The target was a bacterial DUF4258 domain-containing protein.

Target sequence: MIEKIRTAVSTGNIEWQKHALERMLERGISRKRVKNILLSGEIIDAYPGDKPYSSFLVYGQDDGDVIHVVAAYDDKSGTCFIITVYRPDLKYFESNLKTRRKK

Starting binder sequence: NKFSDDERQEILNALFLQQGGAAYESGGYRIIHVSKADLTPEVRALLKEMLEENEEKVDEHPDAIVNLSVELNGKPYVVFVPREIVEEIL

Nothing was measured at the bench; all structures and effects on binding were predicted by a model.

The first mutant was S26I+D63Q, both in binder loops. Ser26 had hydrogen-bonded to target Tyr53. Asp63 had touched target Tyr86, Tyr92 and Phe93, with a hydrogen bond to Tyr86 and a salt bridge to Arg100. In the model, the pair appeared to leave the binder better at binding, and it became the baseline. Ile26 lay against target Pro52 and Tyr53. Gln63 nestled among target Tyr86, Pro88, Asp89 and Tyr92 and hydrogen-bonded to the backbone of Arg87 and Asp89. These gains presumably outweighed the lost polar contacts, though either mutation could have been responsible.

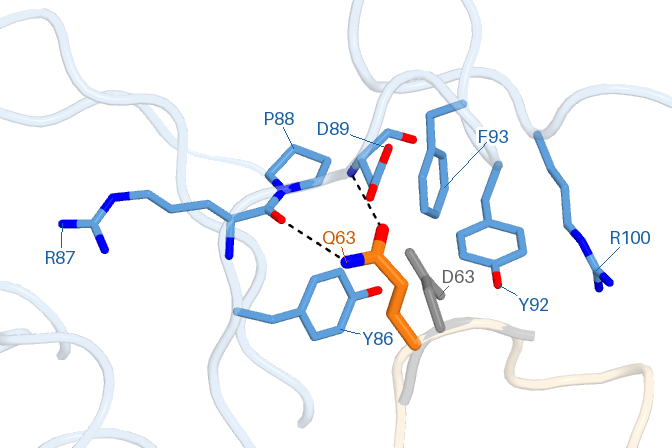
D63Q near target Tyr86, Arg87, Asp89 and Tyr92, with the old side chain gray, the new one orange and target residues blue. Each close-up shows one of several predicted models, with close polar atoms joined by dashes; some don't hold up in repeat predictions, and the text doesn't count them.

I31F+H61R changed a strand residue touching target Pro52 and a loop residue touching target Tyr47. The pair greatly weakened predicted binding. Both contacts survived, and Arg61 formed a salt bridge with target Asp50, but binder Lys57 lost its own bridge there and binder Ile26 left target Tyr53. The larger side chains may have displaced useful neighbors.

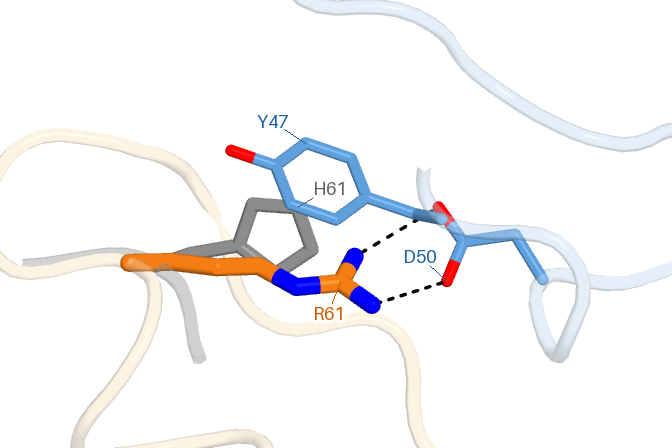
H61R beside target Tyr47 and Asp50.

Q63L replaced the glutamine that bonded to the backbone of target Arg87 and Asp89. This mutant was a weaker predicted binder than the baseline. Leu63 touched only target Tyr92 and Phe93. A leucine side chain cannot form hydrogen bonds, and contact with aromatic rings apparently did not make up for them.

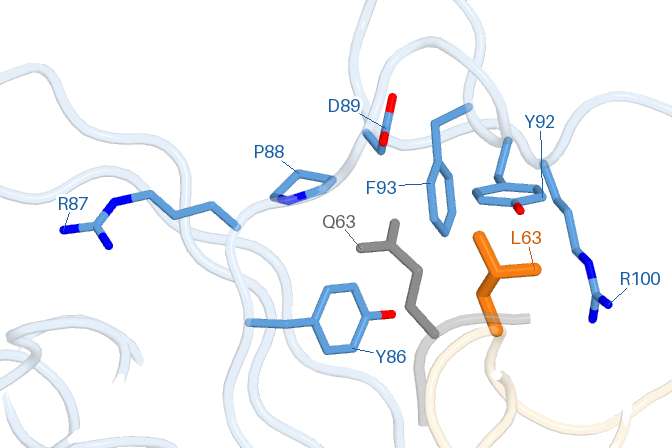
Q63L with target Arg87, Asp89, Tyr92 and Phe93.

I65V+F80I shrank a loop residue resting on target His19 and a strand residue that grazed target Gln17, Lys51 and Ile83. The computed verdict was that the change was inconsequential, and the baseline stayed. Val65 still reached His19, while Ile80 made no lasting contact, suggesting that the removed bulk had contributed little.

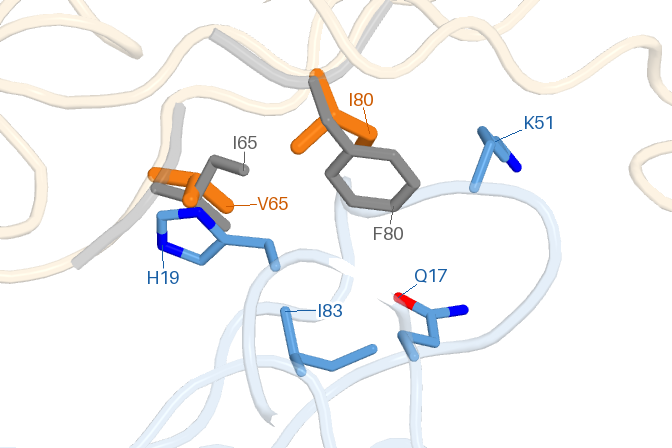
I65V+F80I with target Gln17, His19, Lys51 and Ile83.

H61D+Q63D put two acids into one binder loop, where His61 had touched target Tyr47 and Gln63 had held the backbone of target Arg87 and Asp89. The model rated it a likely poorer binder than the baseline. Asp63 touched target Tyr92 and paired with Arg100 but lacked the backbone bonds, and Asp61 sat near the like-charged target Asp50. Binder Glu60 also lost its contacts. Lost bonds and repulsion could both have mattered.

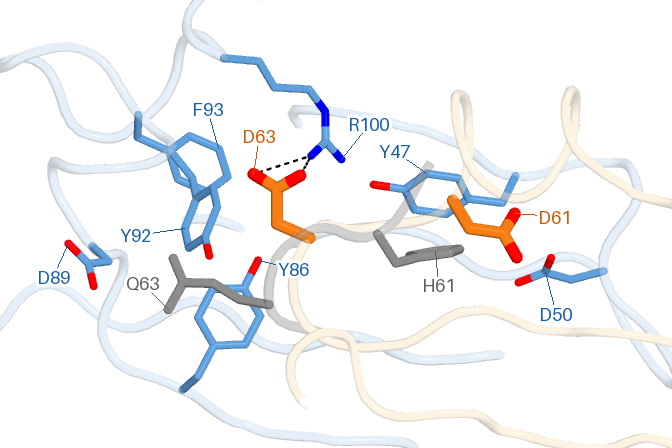
H61D+Q63D with target Tyr47, Asp50, Tyr92 and Arg100.

E60F+Q63I made two polar positions hydrophobic. Helical Glu60 had leaned on target Tyr47 near Asp50, bonding through its own backbone to target Arg100, while Gln63 had gripped the target's backbone. Modelled engagement of the target waned. Phe60 kept the Tyr47 and Arg100 contacts, but Ile63 reached only target Tyr92, and binder Lys57 lost its salt bridge. As with leucine, the missing amide at position 63 was a plausible cause.

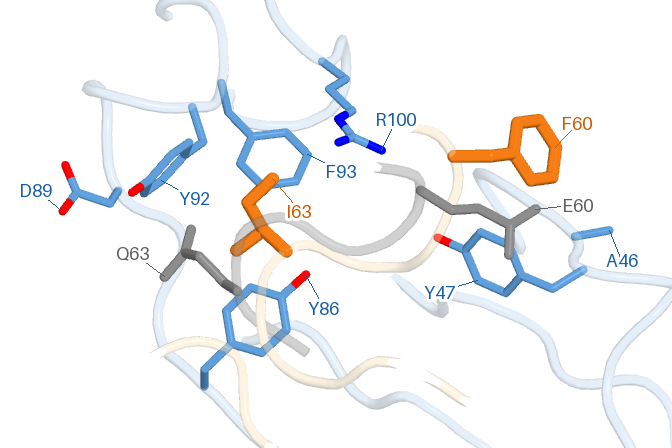
E60F+Q63I with target Tyr47, Tyr86, Tyr92 and Arg100.

E60Q+E87W altered two helical glutamates of the binder, one against target Tyr47 and near Asp50, the other just brushing target Tyr92. In the model, the pair left the binder about as good at binding, and it was not kept. Gln60 preserved the Tyr47 and Arg100 contacts, and Trp87 still only skimmed Tyr92. Relieving the like-charge pairing with Asp50 seemed to offer little.

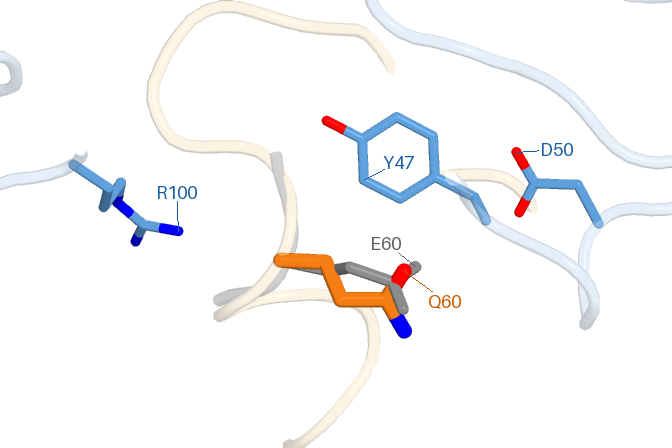
E60Q with target Tyr47, Asp50 and Arg100.

Q63D alone restored the starting residue in place of the glutamine bonded to target Arg87 and Asp89. It weakened predicted binding. Asp63 lay against target Tyr86, Tyr92 and Phe93 without those bonds, and binder Glu60 lost its contacts. Because Ile26 remained, this mutant isolated the value of Gln63, whose longer side chain probably mattered because it could donate hydrogen bonds to the backbone.

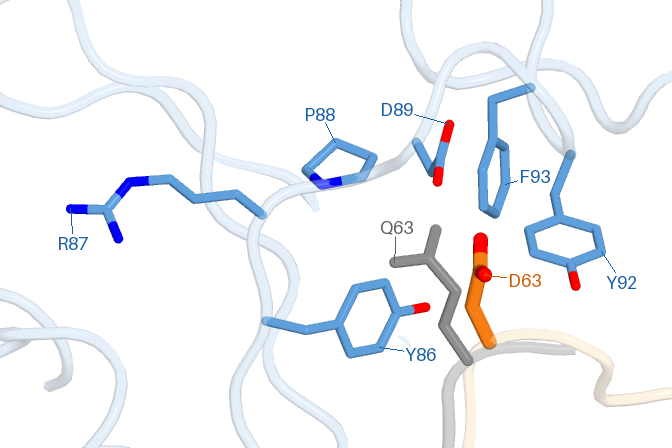
Q63D with target Tyr86, Arg87, Asp89, Tyr92 and Phe93.

H61D alone replaced the histidine resting on target Tyr47. This mutant was a stronger predicted binder and became the baseline, now S26I+H61D+D63Q. Asp61 hydrogen-bonded to target Tyr47 and Tyr86 and formed a salt bridge with Arg100. Tyrosine hydroxyls and a positive charge are natural partners for a carboxylate, which likely explained the gain. The same mutation had missed these partners alongside Asp63, so Gln63 may have positioned the loop for it.

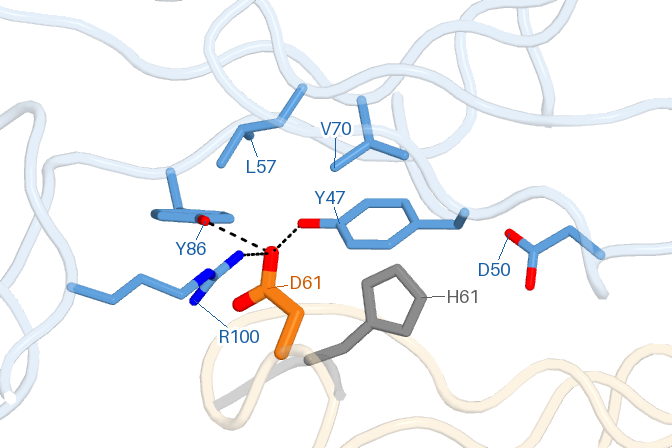
H61D with target Tyr47, Asp50, Tyr86 and Arg100.

A22E+K57R changed a loop alanine with no lasting target contact and the helical lysine paired with target Asp50. The model judged the combination detrimental. Arg57 kept the salt bridge and also touched target Tyr47, while Glu22 found no stable partner. These contacts did not explain the decline.

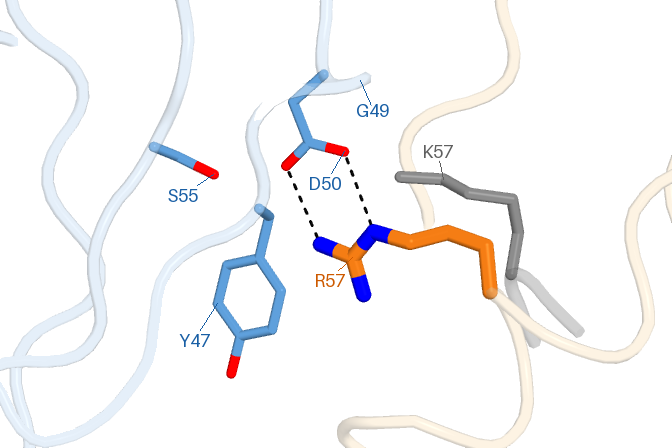
K57R with target Tyr47, Gly49 and Asp50.

A22E was then made alone, at the same site out of regular contact with the target. By prediction, it was likely a far poorer binder than the baseline. Glu22 again had no partner, and binder Asp61 lost some contact with target Tyr86, hardly enough to account for so large a drop. An indirect effect on the binder's loop was possible. The milder loss in the preceding mutant hinted that K57R had partly compensated.

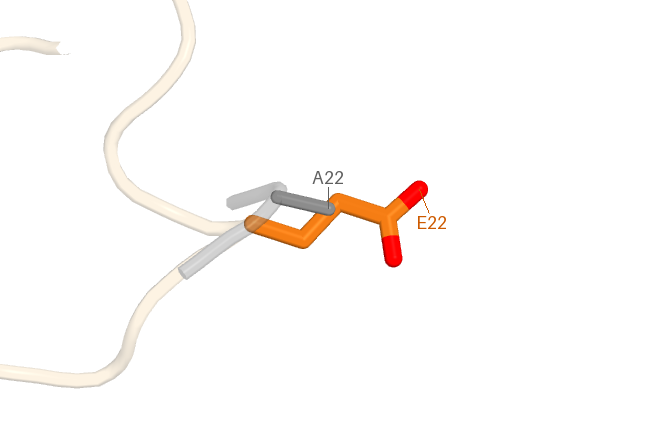
A22E, with no target residue near enough to be drawn.

I26V+D61A shortened the isoleucine against target Pro52 and Tyr53 and removed the carboxylate held by target Tyr47, Tyr86 and Arg100. Computed engagement waned sharply. Val26 kept its neighbors and added target Phe81, whereas Ala61 scarcely reached Arg100. Losing the polar network at position 61 was the likelier cause, although neither mutation was tested alone.

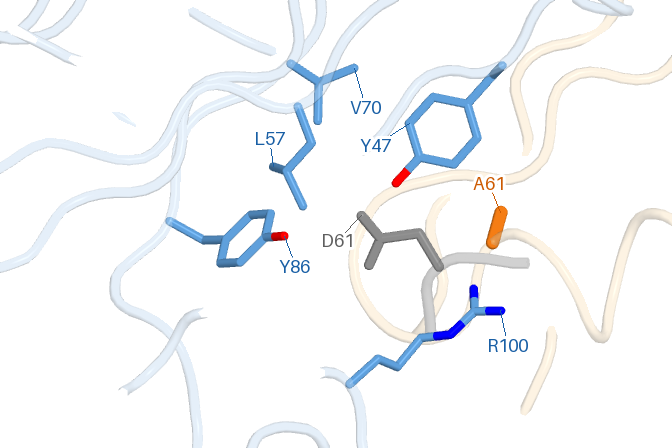
D61A with target Tyr47, Tyr86 and Arg100.

I31N+K57R changed the strand isoleucine on target Pro52 and the lysine bridged to target Asp50. In the model, the pair appeared to leave the binder better at binding, and both mutations joined the baseline. Arg57 retained the bridge, lay against target Gly49 and hydrogen-bonded to its backbone. Asn31 hardly met Pro52, and binder Ile26 left it, while binder Gly27 regained a backbone hydrogen bond to target Tyr53. Arginine's broad charged head can serve several partners at once and may have helped, but so might the adjustment around Asn31.

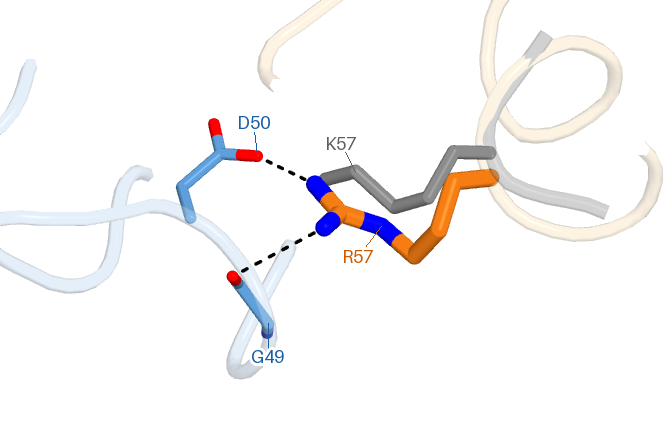
K57R with target Gly49 and Asp50.

R57T+D61I removed the charge facing target Gly49 and Asp50 and the one facing target Tyr47, Tyr86 and Arg100. It greatly weakened predicted binding. Thr57 had no dependable contact, and Ile61 touched only Tyr47. Neither could form a salt bridge, so the binder had probably lost both anchors together.

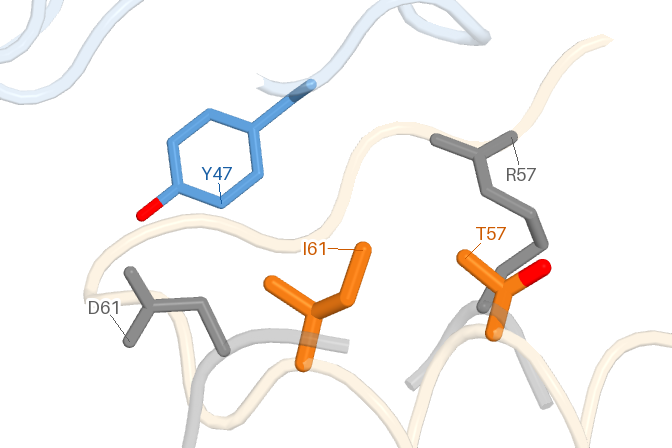
R57T+D61I with target Tyr47, the old binder overlaid on the new pose.

Q63D was revisited on the current baseline, where Gln63 still bonded to the backbone of target Arg87 and Asp89. This mutant was a much weaker predicted binder. It adopted a different pose, with Asp63 paired to target Arg27. Losing the amide while adding an acid beside binder Asp59, Glu60 and Asp61 may have made the earlier arrangement unfavorable.

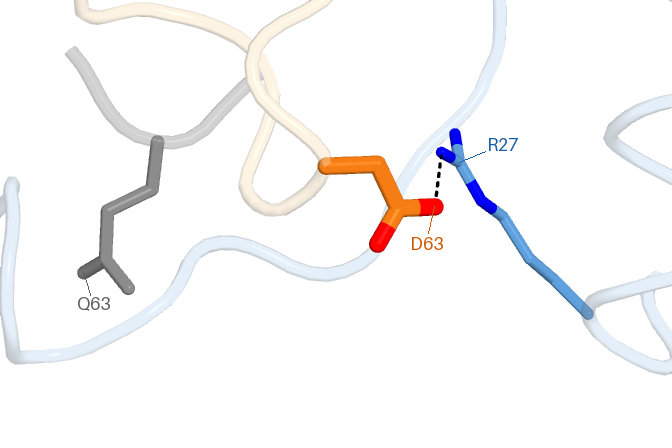
Q63D with target Arg27, the old binder overlaid on the new pose.

P62Q replaced the loop proline that rested on target Tyr92. The computed verdict was strongly detrimental. Gln62 touched target Lys103 and bonded through its backbone to Arg100, but binder Glu60 lost contact with target Tyr47, and binder Asp61 lost its hydrogen bond to that tyrosine. Proline restricts the backbone and had probably kept its neighbors aimed at their partners.

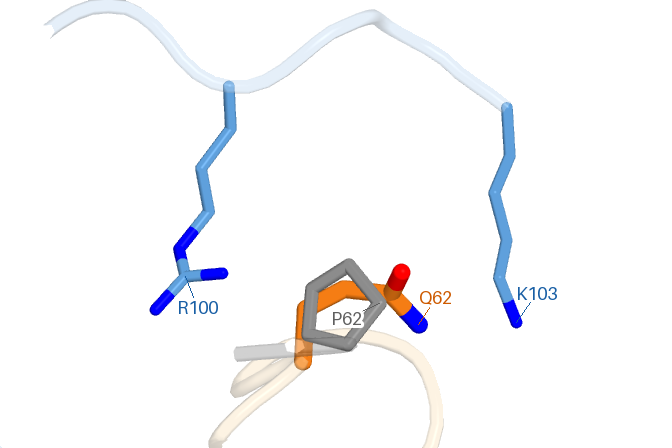
P62Q with target Arg100 and Lys103, the old binder overlaid on the new pose.

D61I+I65Q changed the aspartate bonded to target Tyr47, Tyr86 and Arg100 and the isoleucine on target His19. The model rated it a likely poorer binder than the baseline. Ile61 touched target Tyr47 and Val70, while Gln65 hydrogen-bonded to target Gln17 and met His19 and Ile83. Binder Arg57 lost its bond to target Gly49. The new contacts apparently could not replace the polar ones given up.

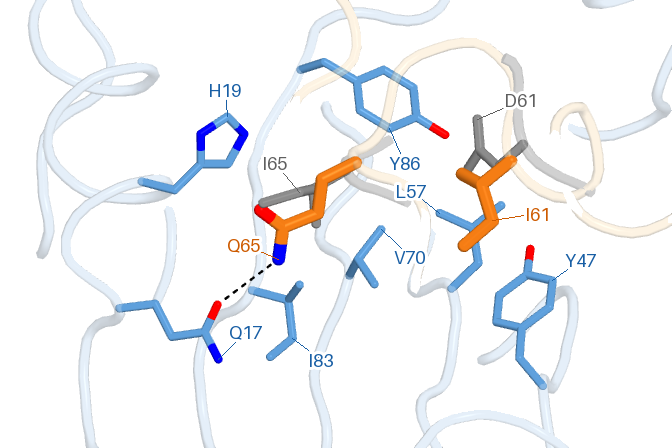
D61I+I65Q with target Gln17, His19, Tyr47, Val70 and Ile83.

The best design overall was S26I+I31N+K57R+H61D+D63Q. It was predicted to bind far better than the starting binder, with a confidently modelled interface.

Final binder sequence: NKFSDDERQEILNALFLQQGGAAYEIGGYRNIHVSKADLTPEVRALLKEMLEENEERVDEDPQAIVNLSVELNGKPYVVFVPREIVEEIL

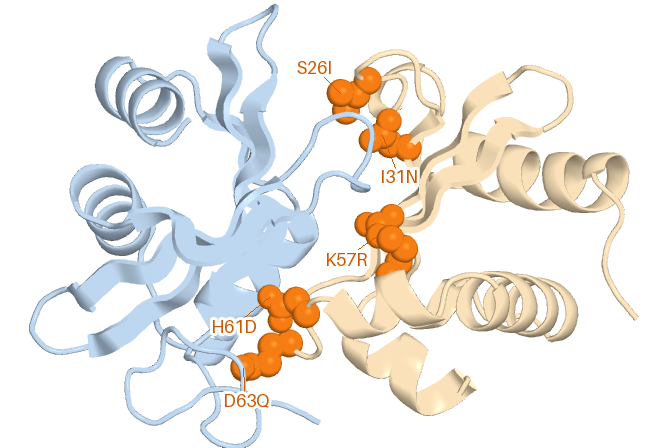
The whole final complex, with the target pale blue, the binder pale orange and the side chains that differ from the start as orange spheres.

Against this target, the predictions favored a precisely arranged polar loop at binder positions 61 to 63. Position 61 called for an aspartate to meet target Tyr47, Tyr86 and Arg100, and position 62 for a proline against target Tyr92. Position 63 called for a glutamine to bond with the backbone of target Arg87 and Asp89. A long positive side chain at binder position 57, arginine in the best design, suited target Gly49 and Asp50. Binder Ile26, Gly27 and Tyr29 covered the target from Lys51 to Tyr53, supported by binder Asn67, Ser69 and Val78 around target Lys51, although their individual contributions were not tested.

Binder positions 60, 65, 80 and 87 tolerated some substitutions without predicted gain. The predictions disfavored an acidic or hydrophobic residue at 63, glutamine at 62 and glutamate at 22, as well as every combination that removed Asp61. Additional contacts elsewhere did not compensate once the loop's hydrogen bonds were broken.